# Fitting a nanobody to a loop-rich patch on a TetR-like domain

The target was a tetracyclin repressor-like C-terminal domain-containing protein from Gammaproteobacteria. Its site posed a mixed chemical problem: two acidic side chains flanked a proline, basic residues lay nearby, and a glycine-rich loop offered mostly backbone and a few nonpolar groups. A binder had to accommodate charge, hydrogen bonding and greasy surface all at once.

Target sequence: MRFWKIGPVIAYDSNLPVVTNFRHSVTVLVEIFNGPYGRLLQHLLGAAQSDPELGEAFAKRWIEPRRQMGREAIVEAVKKGELDPELDPELSMDLIYGVVYYRLTVSFSAMDDGFIEAIVDRDLGGYLVGRSV

Starting nanobody: QVQLVESGGGLVQAGGSLRLSCAASGFTSSIYKMWWYRQAPGKEREWVAAIRYNSPKTWYADSVKGRFTISRDNAKNTVYLQMNSLKPEDTAVYYCNVGVRISSYYVYHYWGQGTQVTVSA

Here is the predicted structure of the unmutated complex.
Amino acid sequence: MRFWKIGPVIAYDSNLPVVTNFRHSVTVLVEIFNGPYGRLLQHLLGAAQSDPELGEAFAKRWIEPRRQMGREAIVEAVKKGELDPELDPELSMDLIYGVVYYRLTVSFSAMDDGFIEAIVDRDLGGYLVGRSV
Amino acid sequence: QVQLVESGGGLVQAGGSLRLSCAASGFTSSIYKMWWYRQAPGKEREWVAAIRYNSPKTWYADSVKGRFTISRDNAKNTVYLQMNSLKPEDTAVYYCNVGVRISSYYVYHYWGQGTQVTVSA
Repeated sequence: MRFWKIGPVIAYDSNLPVVTNFRHSVTVLVEIFNGPYGRLLQHLLGAAQSDPELGEAFAKRWIEPRRQMGREAIVEAVKKGELDPELDPELSMDLIYGVVYYRLTVSFSAMDDGFIEAIVDRDLGGYLVGRSV
Repeated sequence: QVQLVESGGGLVQAGGSLRLSCAASGFTSSIYKMWWYRQAPGKEREWVAAIRYNSPKTWYADSVKGRFTISRDNAKNTVYLQMNSLKPEDTAVYYCNVGVRISSYYVYHYWGQGTQVTVSA
């Protein structure tokens, strides 16, 4: 089985607030790791540390498509006036998703909806322009 | 009481210029940033330009780079938008926005009432 087909990238809905889209995206990723293929993906992450071809495949087939979707969502939110243009899209995705992978692969800590909301809000909150009122 | 007053809108022919002003008054907290937004009929509001209140940093939407210049006069708490080489696509209500940073995670935004810019072919 090609591992990147286990969890396809979920399209963002441009009709929803950017915060809502990111919370959903993180929730879907967490659900994939909690689902029937989660242990396989954790083993692949571990193997990627010592297998450069697997590491490259994971980066290109799993990570980059998800980053590209998030990048496009941020660019659109800036264009619509939802987000401050000063926000760095690459750093935001590192901060939001980096904590997810840290909890899944290093600390083995639970991720509930409250935690997911907190990390997205902490990263994006200072850059929201308040358009949804 | 906080007030934002936009001015300088009007009707102009394509290729012409306008200068918008936004005078901010009644602020007791330090202004963080000022923005210009615009909204054309039937379209969503879009960002145009931004400027830091206490530094020379500016940002522009791709659609206006090279044609529009944002500037400020802090002594008057006023931000300006110089709009050159205007196109019919620039027709919109232009809104001033002033942000005050409440915390590391929250900026409160004040919005002006808007000023109409109409660019005829």

All structures and binding outcomes here were computed predictions, and none was measured in an assay. Residues are numbered sequentially along each chain, without an antibody numbering scheme. Each mutant was built on the baseline, the best design up to that point, and compared with it.

## 1. W59F

W59F, in CDR2, came out far behind in the prediction. The binder's Trp59 had packed against target Pro85 and Glu86, whereas the phenylalanine mutant had no reliable pose. The smaller ring probably covered too little of that surface.

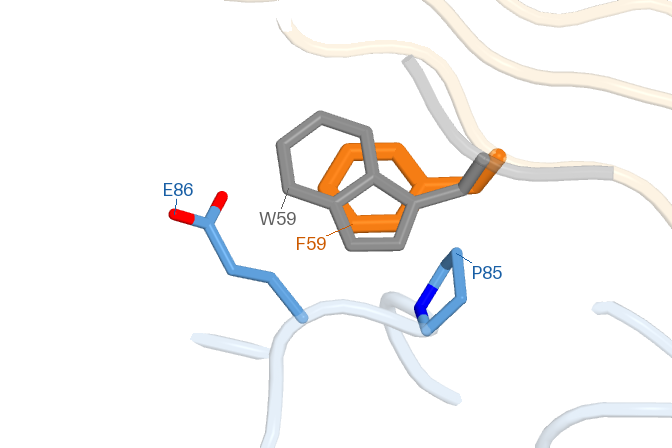
W59F beside target Pro85 and Glu86, with the old side chain in gray, the new one in orange and the target's residues in blue. In every panel, a dashed line is a polar contact in that particular model; only those that persist from model to model count as bonds in the text.

## 2. A50W and Y105T

Pairing A50W in CDR2 with Y105T in CDR3 was expected to hurt badly. The binder's Ala50 had only grazed target Pro85. Its Tyr105 had packed against and hydrogen-bonded to target Arg122, while making a backbone-to-backbone hydrogen bond with target Gly126. The mutant could not be placed confidently, and this comparison alone could not divide the blame.

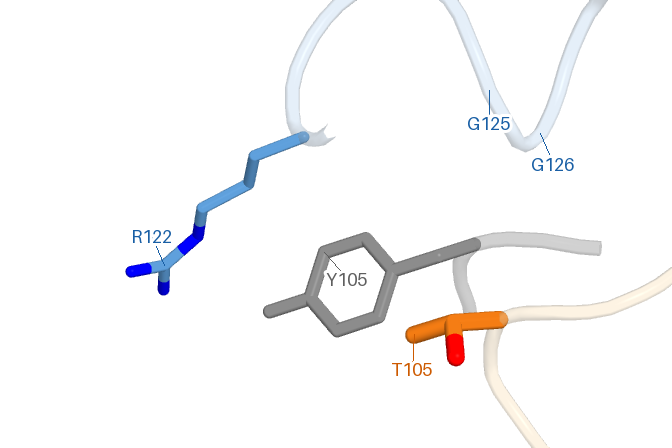
Y105T, overlaid on the baseline pose, near target Arg122, Gly125 and Gly126.

## 3. R52F

The CDR2 change R52F was far inferior by the score. The binder's Arg52 had formed a salt bridge with target Glu86, and without it no dependable complex emerged. A phenyl ring offers a carboxylate neither positive charge nor a conventional hydrogen bond, which likely explained the loss.

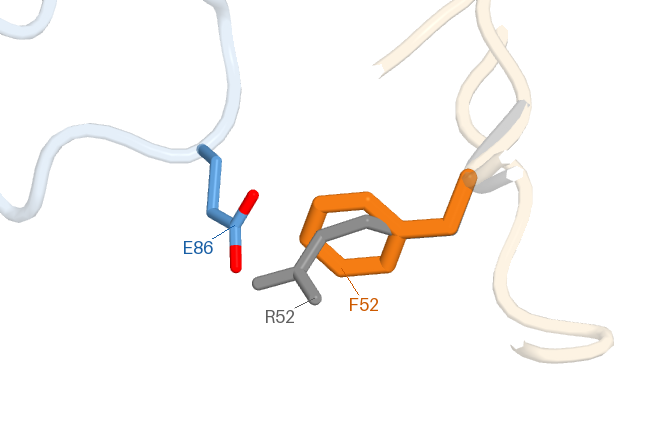
R52F, overlaid on the baseline pose, next to target Glu86.

## 4. R52N and R101T

Together, R52N and R101T underperformed severely in silico. Asparagine was polar but short and neutral, so it could not reproduce the salt bridge to target Glu86. The binder's Arg101, in CDR3, had only brushed target Gly126. The pose became uncertain, and either change could have been responsible.

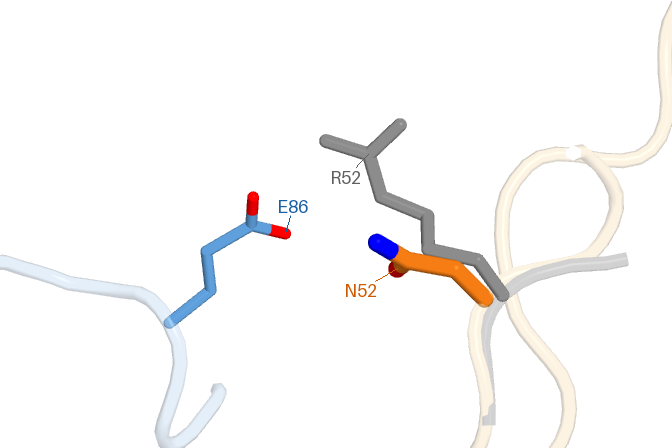
R52N next to target Glu86.

## 5. A50W

On its own, A50W came out well behind the baseline in the prediction, again without a trustworthy pose. The binder's small Ala50 sat at the edge of target Pro85, where an indole probably had no room. This change was enough to account for the second mutant's result, leaving the effect of Y105T unknown.

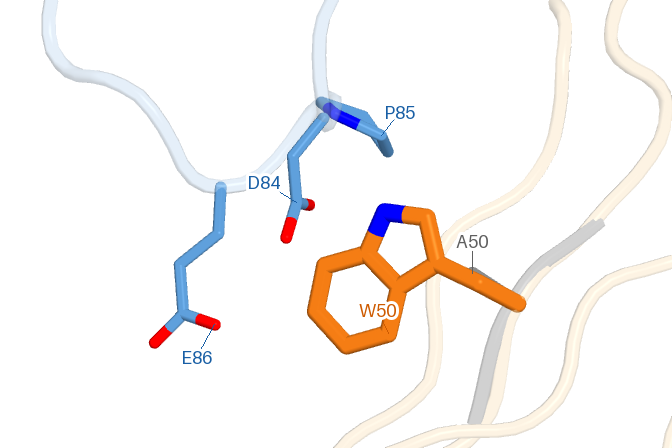
A50W, overlaid on the baseline pose, facing target Asp84, Pro85 and Glu86.

## 6. Y106E

Y106E, in CDR3, outperformed the baseline in silico. The tyrosine had made only glancing contact with target Gly125 and Gly126. The glutamate instead lay against target Arg131 and formed a salt bridge with it, apparently turning an underused position into a complementary charge pair. Y106E was carried forward into the new baseline.

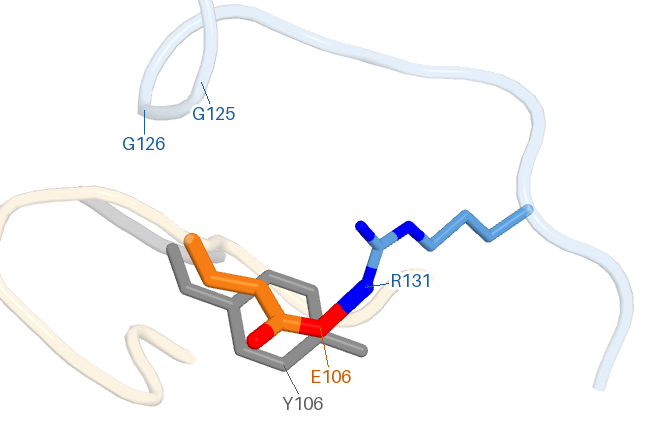
Y106E among target Gly125, Gly126 and Arg131.

## 7. W35R

W35R, in CDR1, was expected to hurt considerably. The binder's Trp35 had packed against target Asp84, and the arginine mutant found no convincing pose. Although a positive charge near an aspartate looks attractive, the position seemed to depend on the broad, rigid face of the indole.

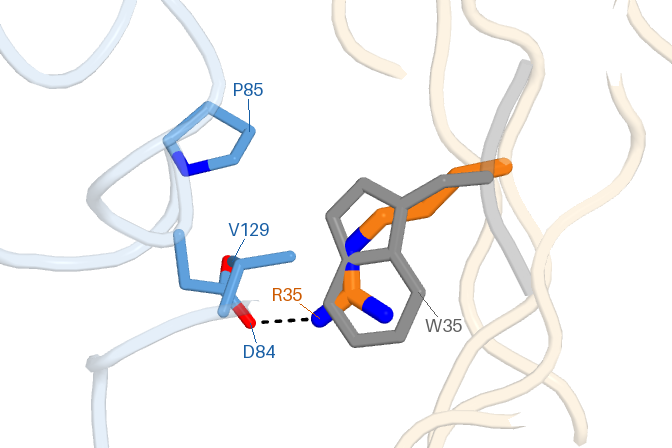
W35R with target Asp84, Pro85 and Val129.

## 8. E106R

Reversing the charge with E106R gave a mutant that was greatly inferior by the score. The binder's Glu106 had been paired with target Arg131, and with arginine in its place the complex was no longer confidently modelled. Repulsion between the two arginines was a plausible cause, consistent with the earlier gain from glutamate.

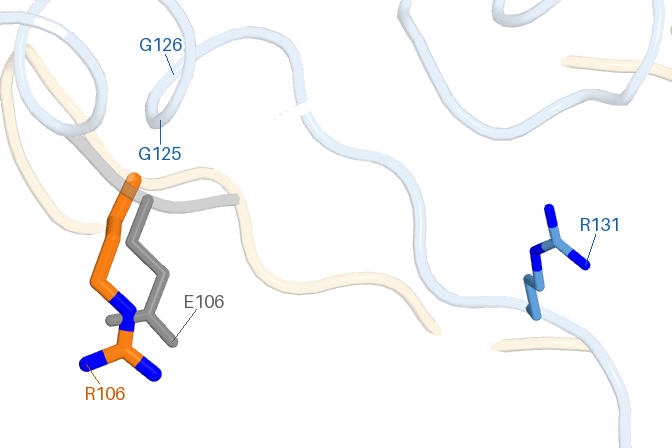
E106R near target Gly125, Gly126 and Arg131.

## 9. R101Q

R101Q underperformed by a wide margin in silico. The binder's Arg101 had made only marginal contact with target Gly126, yet glutamine left the pose unresolved. So light a contact did not explain so large an effect.

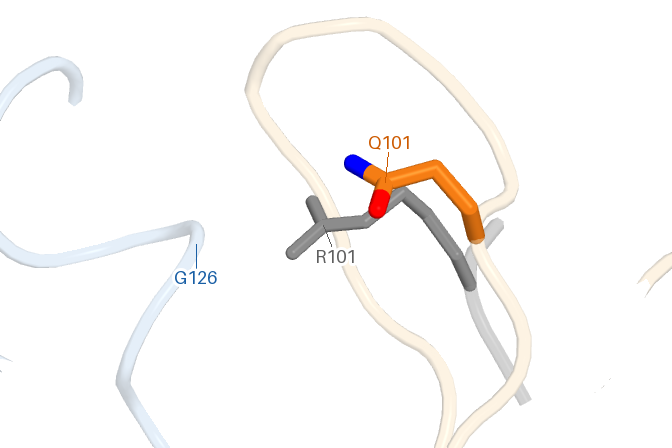
R101Q beside target Gly126.

## 10. W35R and Y110M

The combination of W35R and Y110M came out far behind in the prediction. In the baseline, binder Trp35 rested on target Asp84, and binder Tyr110, in CDR3, rested on target Val133. The mutant had no credible placement. Since W35R had already done this alone, little could be learned about the methionine.

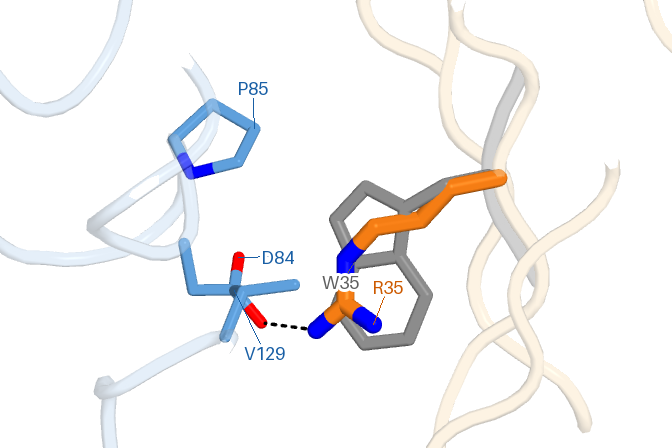
W35R against target Asp84, Pro85 and Val129.

## 11. R52L and K57R

Two CDR2 changes, R52L and K57R, were together expected to hurt substantially. Leucine could not maintain the salt bridge to target Glu86, while the binder's Lys57 had no persistent target contact to lose. No reliable pose was obtained. The result fitted a need for arginine at binder position 52, although neither change was isolated.

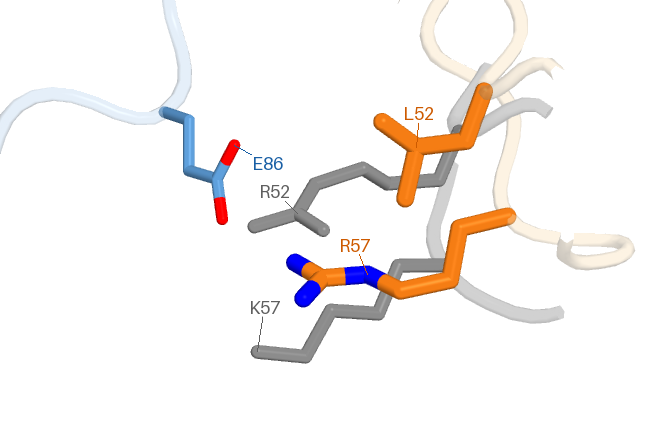
K57R and R52L, shown with target Glu86.

## 12. I102L and S104P

With I102L and S104P in CDR3, the mutant was superior by the score. Binder position 102 had no lasting target contact before or after, and proline at 104 skimmed target Gly126 much as serine had.

The gains appeared in the binder's framework, where Arg45 hydrogen-bonded to the backbone of target Gly81 and Trp111 packed onto target Val129. Proline restricts backbone motion, so the pair may have helped by adjusting the loop, but neither change could be credited separately. Both joined Y106E in the baseline.

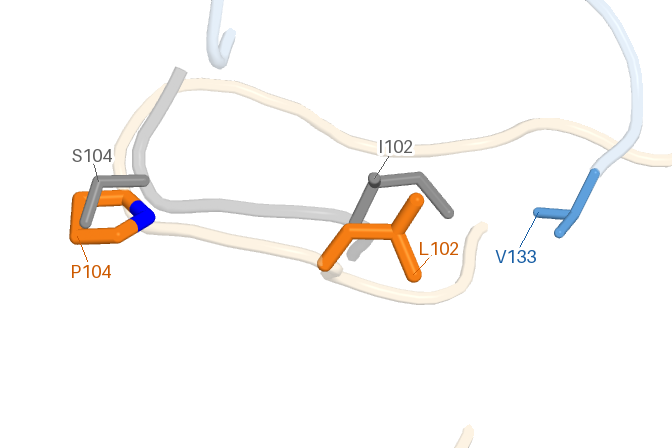
S104P and I102L, shown with target Val133.

## 13. N54S

N54S, in CDR2, came out about level in the prediction. Neither asparagine nor serine kept a steady contact with the target, so exchanging one small polar side chain for another apparently mattered little. The baseline retained Asn54.

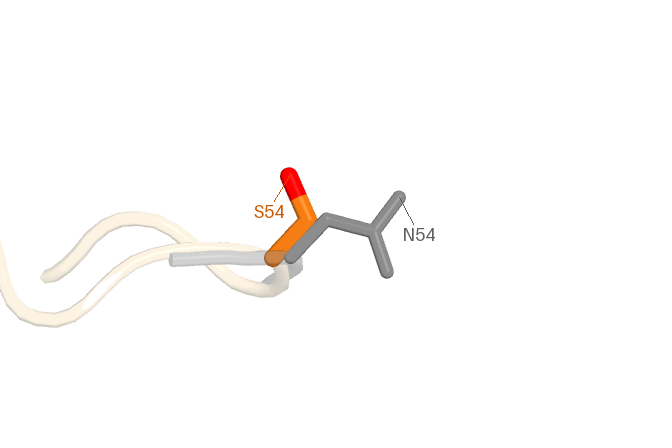
N54S, with no target residue close enough to be drawn.

## 14. W35R and Y105P

W35R combined with Y105P was markedly inferior by the score, with no well-defined pose. It removed both the indole that lay on target Asp84 and the tyrosine that engaged target Arg122. Proline also lacks an amide hydrogen and could have disturbed the backbone pairing with target Gly126. With W35R present, however, the cost of Y105P remained unknown.

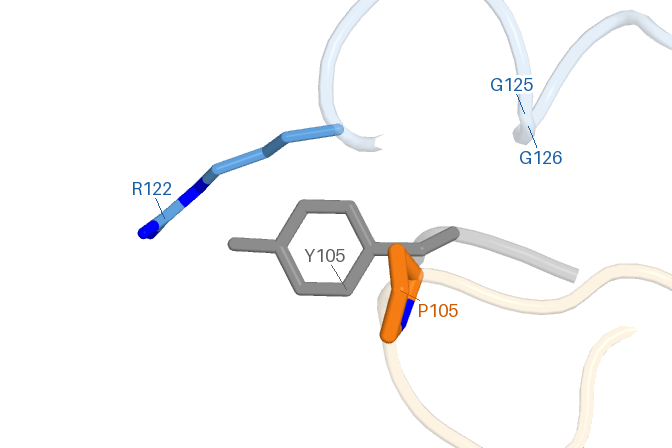
Y105P near target Arg122, Gly125 and Gly126.

## 15. R101L

R101L was expected to hurt a great deal. The binder's arginine still did little more than brush target Gly126, but leucine, like glutamine, left the complex without a confident pose. Both a polar and a nonpolar substitute had now fared poorly, suggesting a role for arginine's charge or reach that the contacts did not reveal.

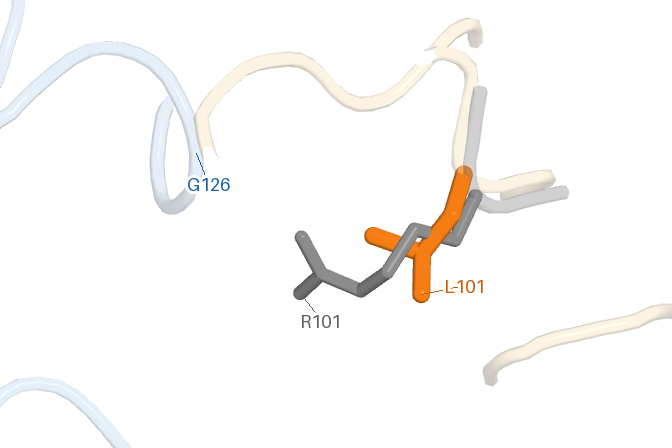
R101L beside target Gly126.

## 16. W59K

The W59K mutant underperformed heavily in silico. Lysine still packed against target Pro85 and Glu86, and the binder's Lys57 gained packing and a salt bridge with that glutamate. Meanwhile, binder Tyr32 lost its hydrogen bond to target Glu86, and binder Lys33 lost its packing there. The extra salt bridge did not rescue the design. As with phenylalanine, the likely shortcoming was the absence of the full indole surface.

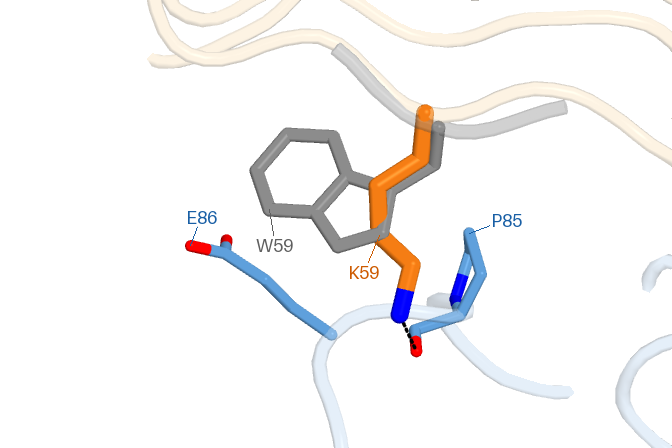
W59K over target Pro85 and Glu86.

## 17. A50R

A50R came out a long way behind in the prediction. Where alanine had just reached target Pro85, arginine yielded no dependable pose, despite the acidic target residues on either side. Together with A50W, this pointed to limited space at binder position 50.

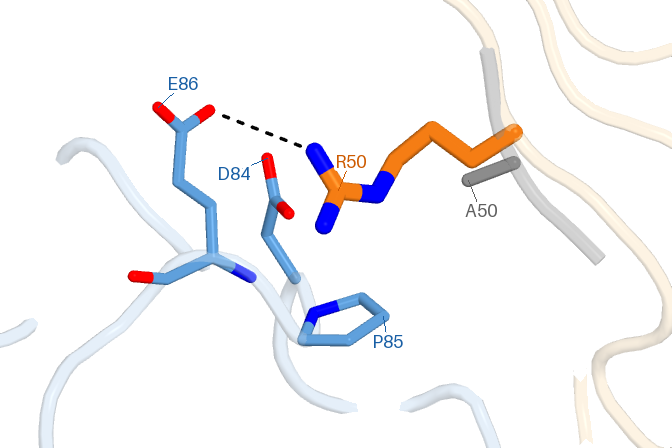
A50R facing target Asp84, Pro85 and Glu86.

## 18. Y32D

Y32D, in CDR1, was expected to help. The binder's tyrosine had hydrogen-bonded to target Glu86, whereas the aspartate gave up that bond and sat near the like charge of target Asp84. Elsewhere, binder Trp35 gained packing on target Pro85, and binder Arg45 lost its hydrogen bond to target Gly81. A slightly different seating may have outweighed the losses, but the contacts did not really explain the gain. The change was kept.

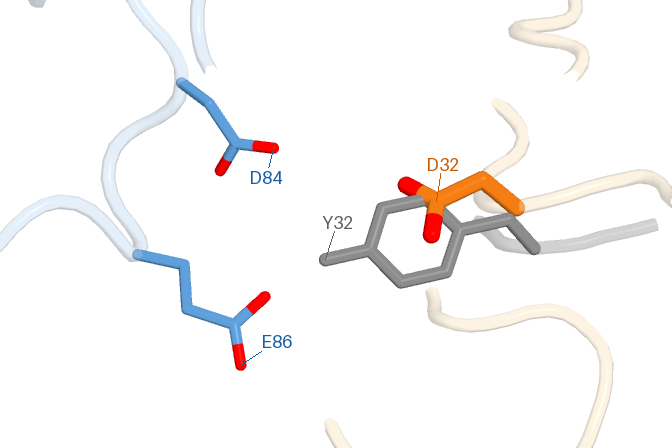
Y32D near target Asp84 and Glu86.

## The resulting design

The best design carried Y32D, I102L, S104P and Y106E. It was far superior to the starting nanobody by the score, although its predicted interface was only moderately confident.

Final sequence: QVQLVESGGGLVQAGGSLRLSCAASGFTSSIDKMWWYRQAPGKEREWVAAIRYNSPKTWYADSVKGRFTISRDNAKNTVYLQMNSLKPEDTAVYYCNVGVRLSPYEVYHYWGQGTQVTVSA

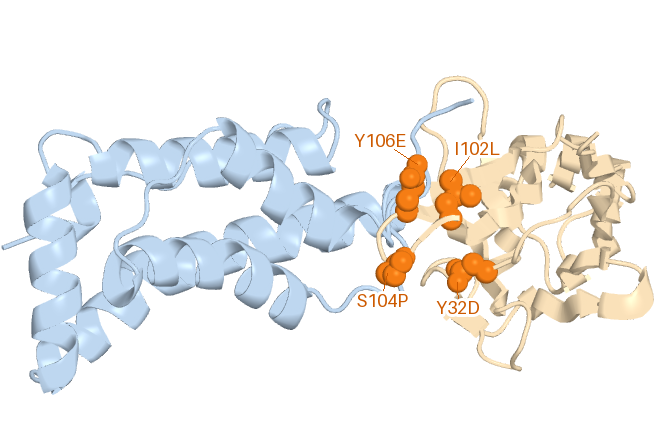
The whole final complex, with the target in pale blue, the binder in pale orange and the side chains that differ from the start as orange spheres.

## What this target wants from a binder

Around target Asp84, Pro85 and Glu86, the predictions favored large aromatic faces alongside well-placed positive charges. The binder's Trp35 and Trp59 supplied the packing, Lys33 formed salt bridges with both acids, and Arg52 paired with target Glu86. Binder position 50 appeared to need a small side chain.

Along the target's C-terminal stretch, the final model relied on packing and hydrogen bonds, many of them to backbone. Binder Arg101 now bonded to the backbone of target Gly126, a possible clue to its sensitivity. Binder Tyr105 engaged target Arg122 and Gly126, binder Val107 packed on that glycine, and binder His109 bonded to the backbone of target Leu128. Target Val129 was covered by the binder's Trp35, Tyr37, His109 and Trp111. In the framework, Trp47 lay against target Val78 and Pro85, and Glu44 paired with target Lys80. Apart from Trp35 and Arg101, none of these binder residues was tested alone.

The predictions also favored glutamate at binder position 106, although its salt bridge to target Arg131 was not among the final contacts. They favored the Leu102 and Pro104 pair as well, and Asp32 for reasons that remained unclear. They argued against replacing binder Trp35, Trp59, Arg52 or Arg101, adding bulk at position 50, or putting arginine at 106. Above all, the acidic patch did not reward positive charge that came at the expense of fit.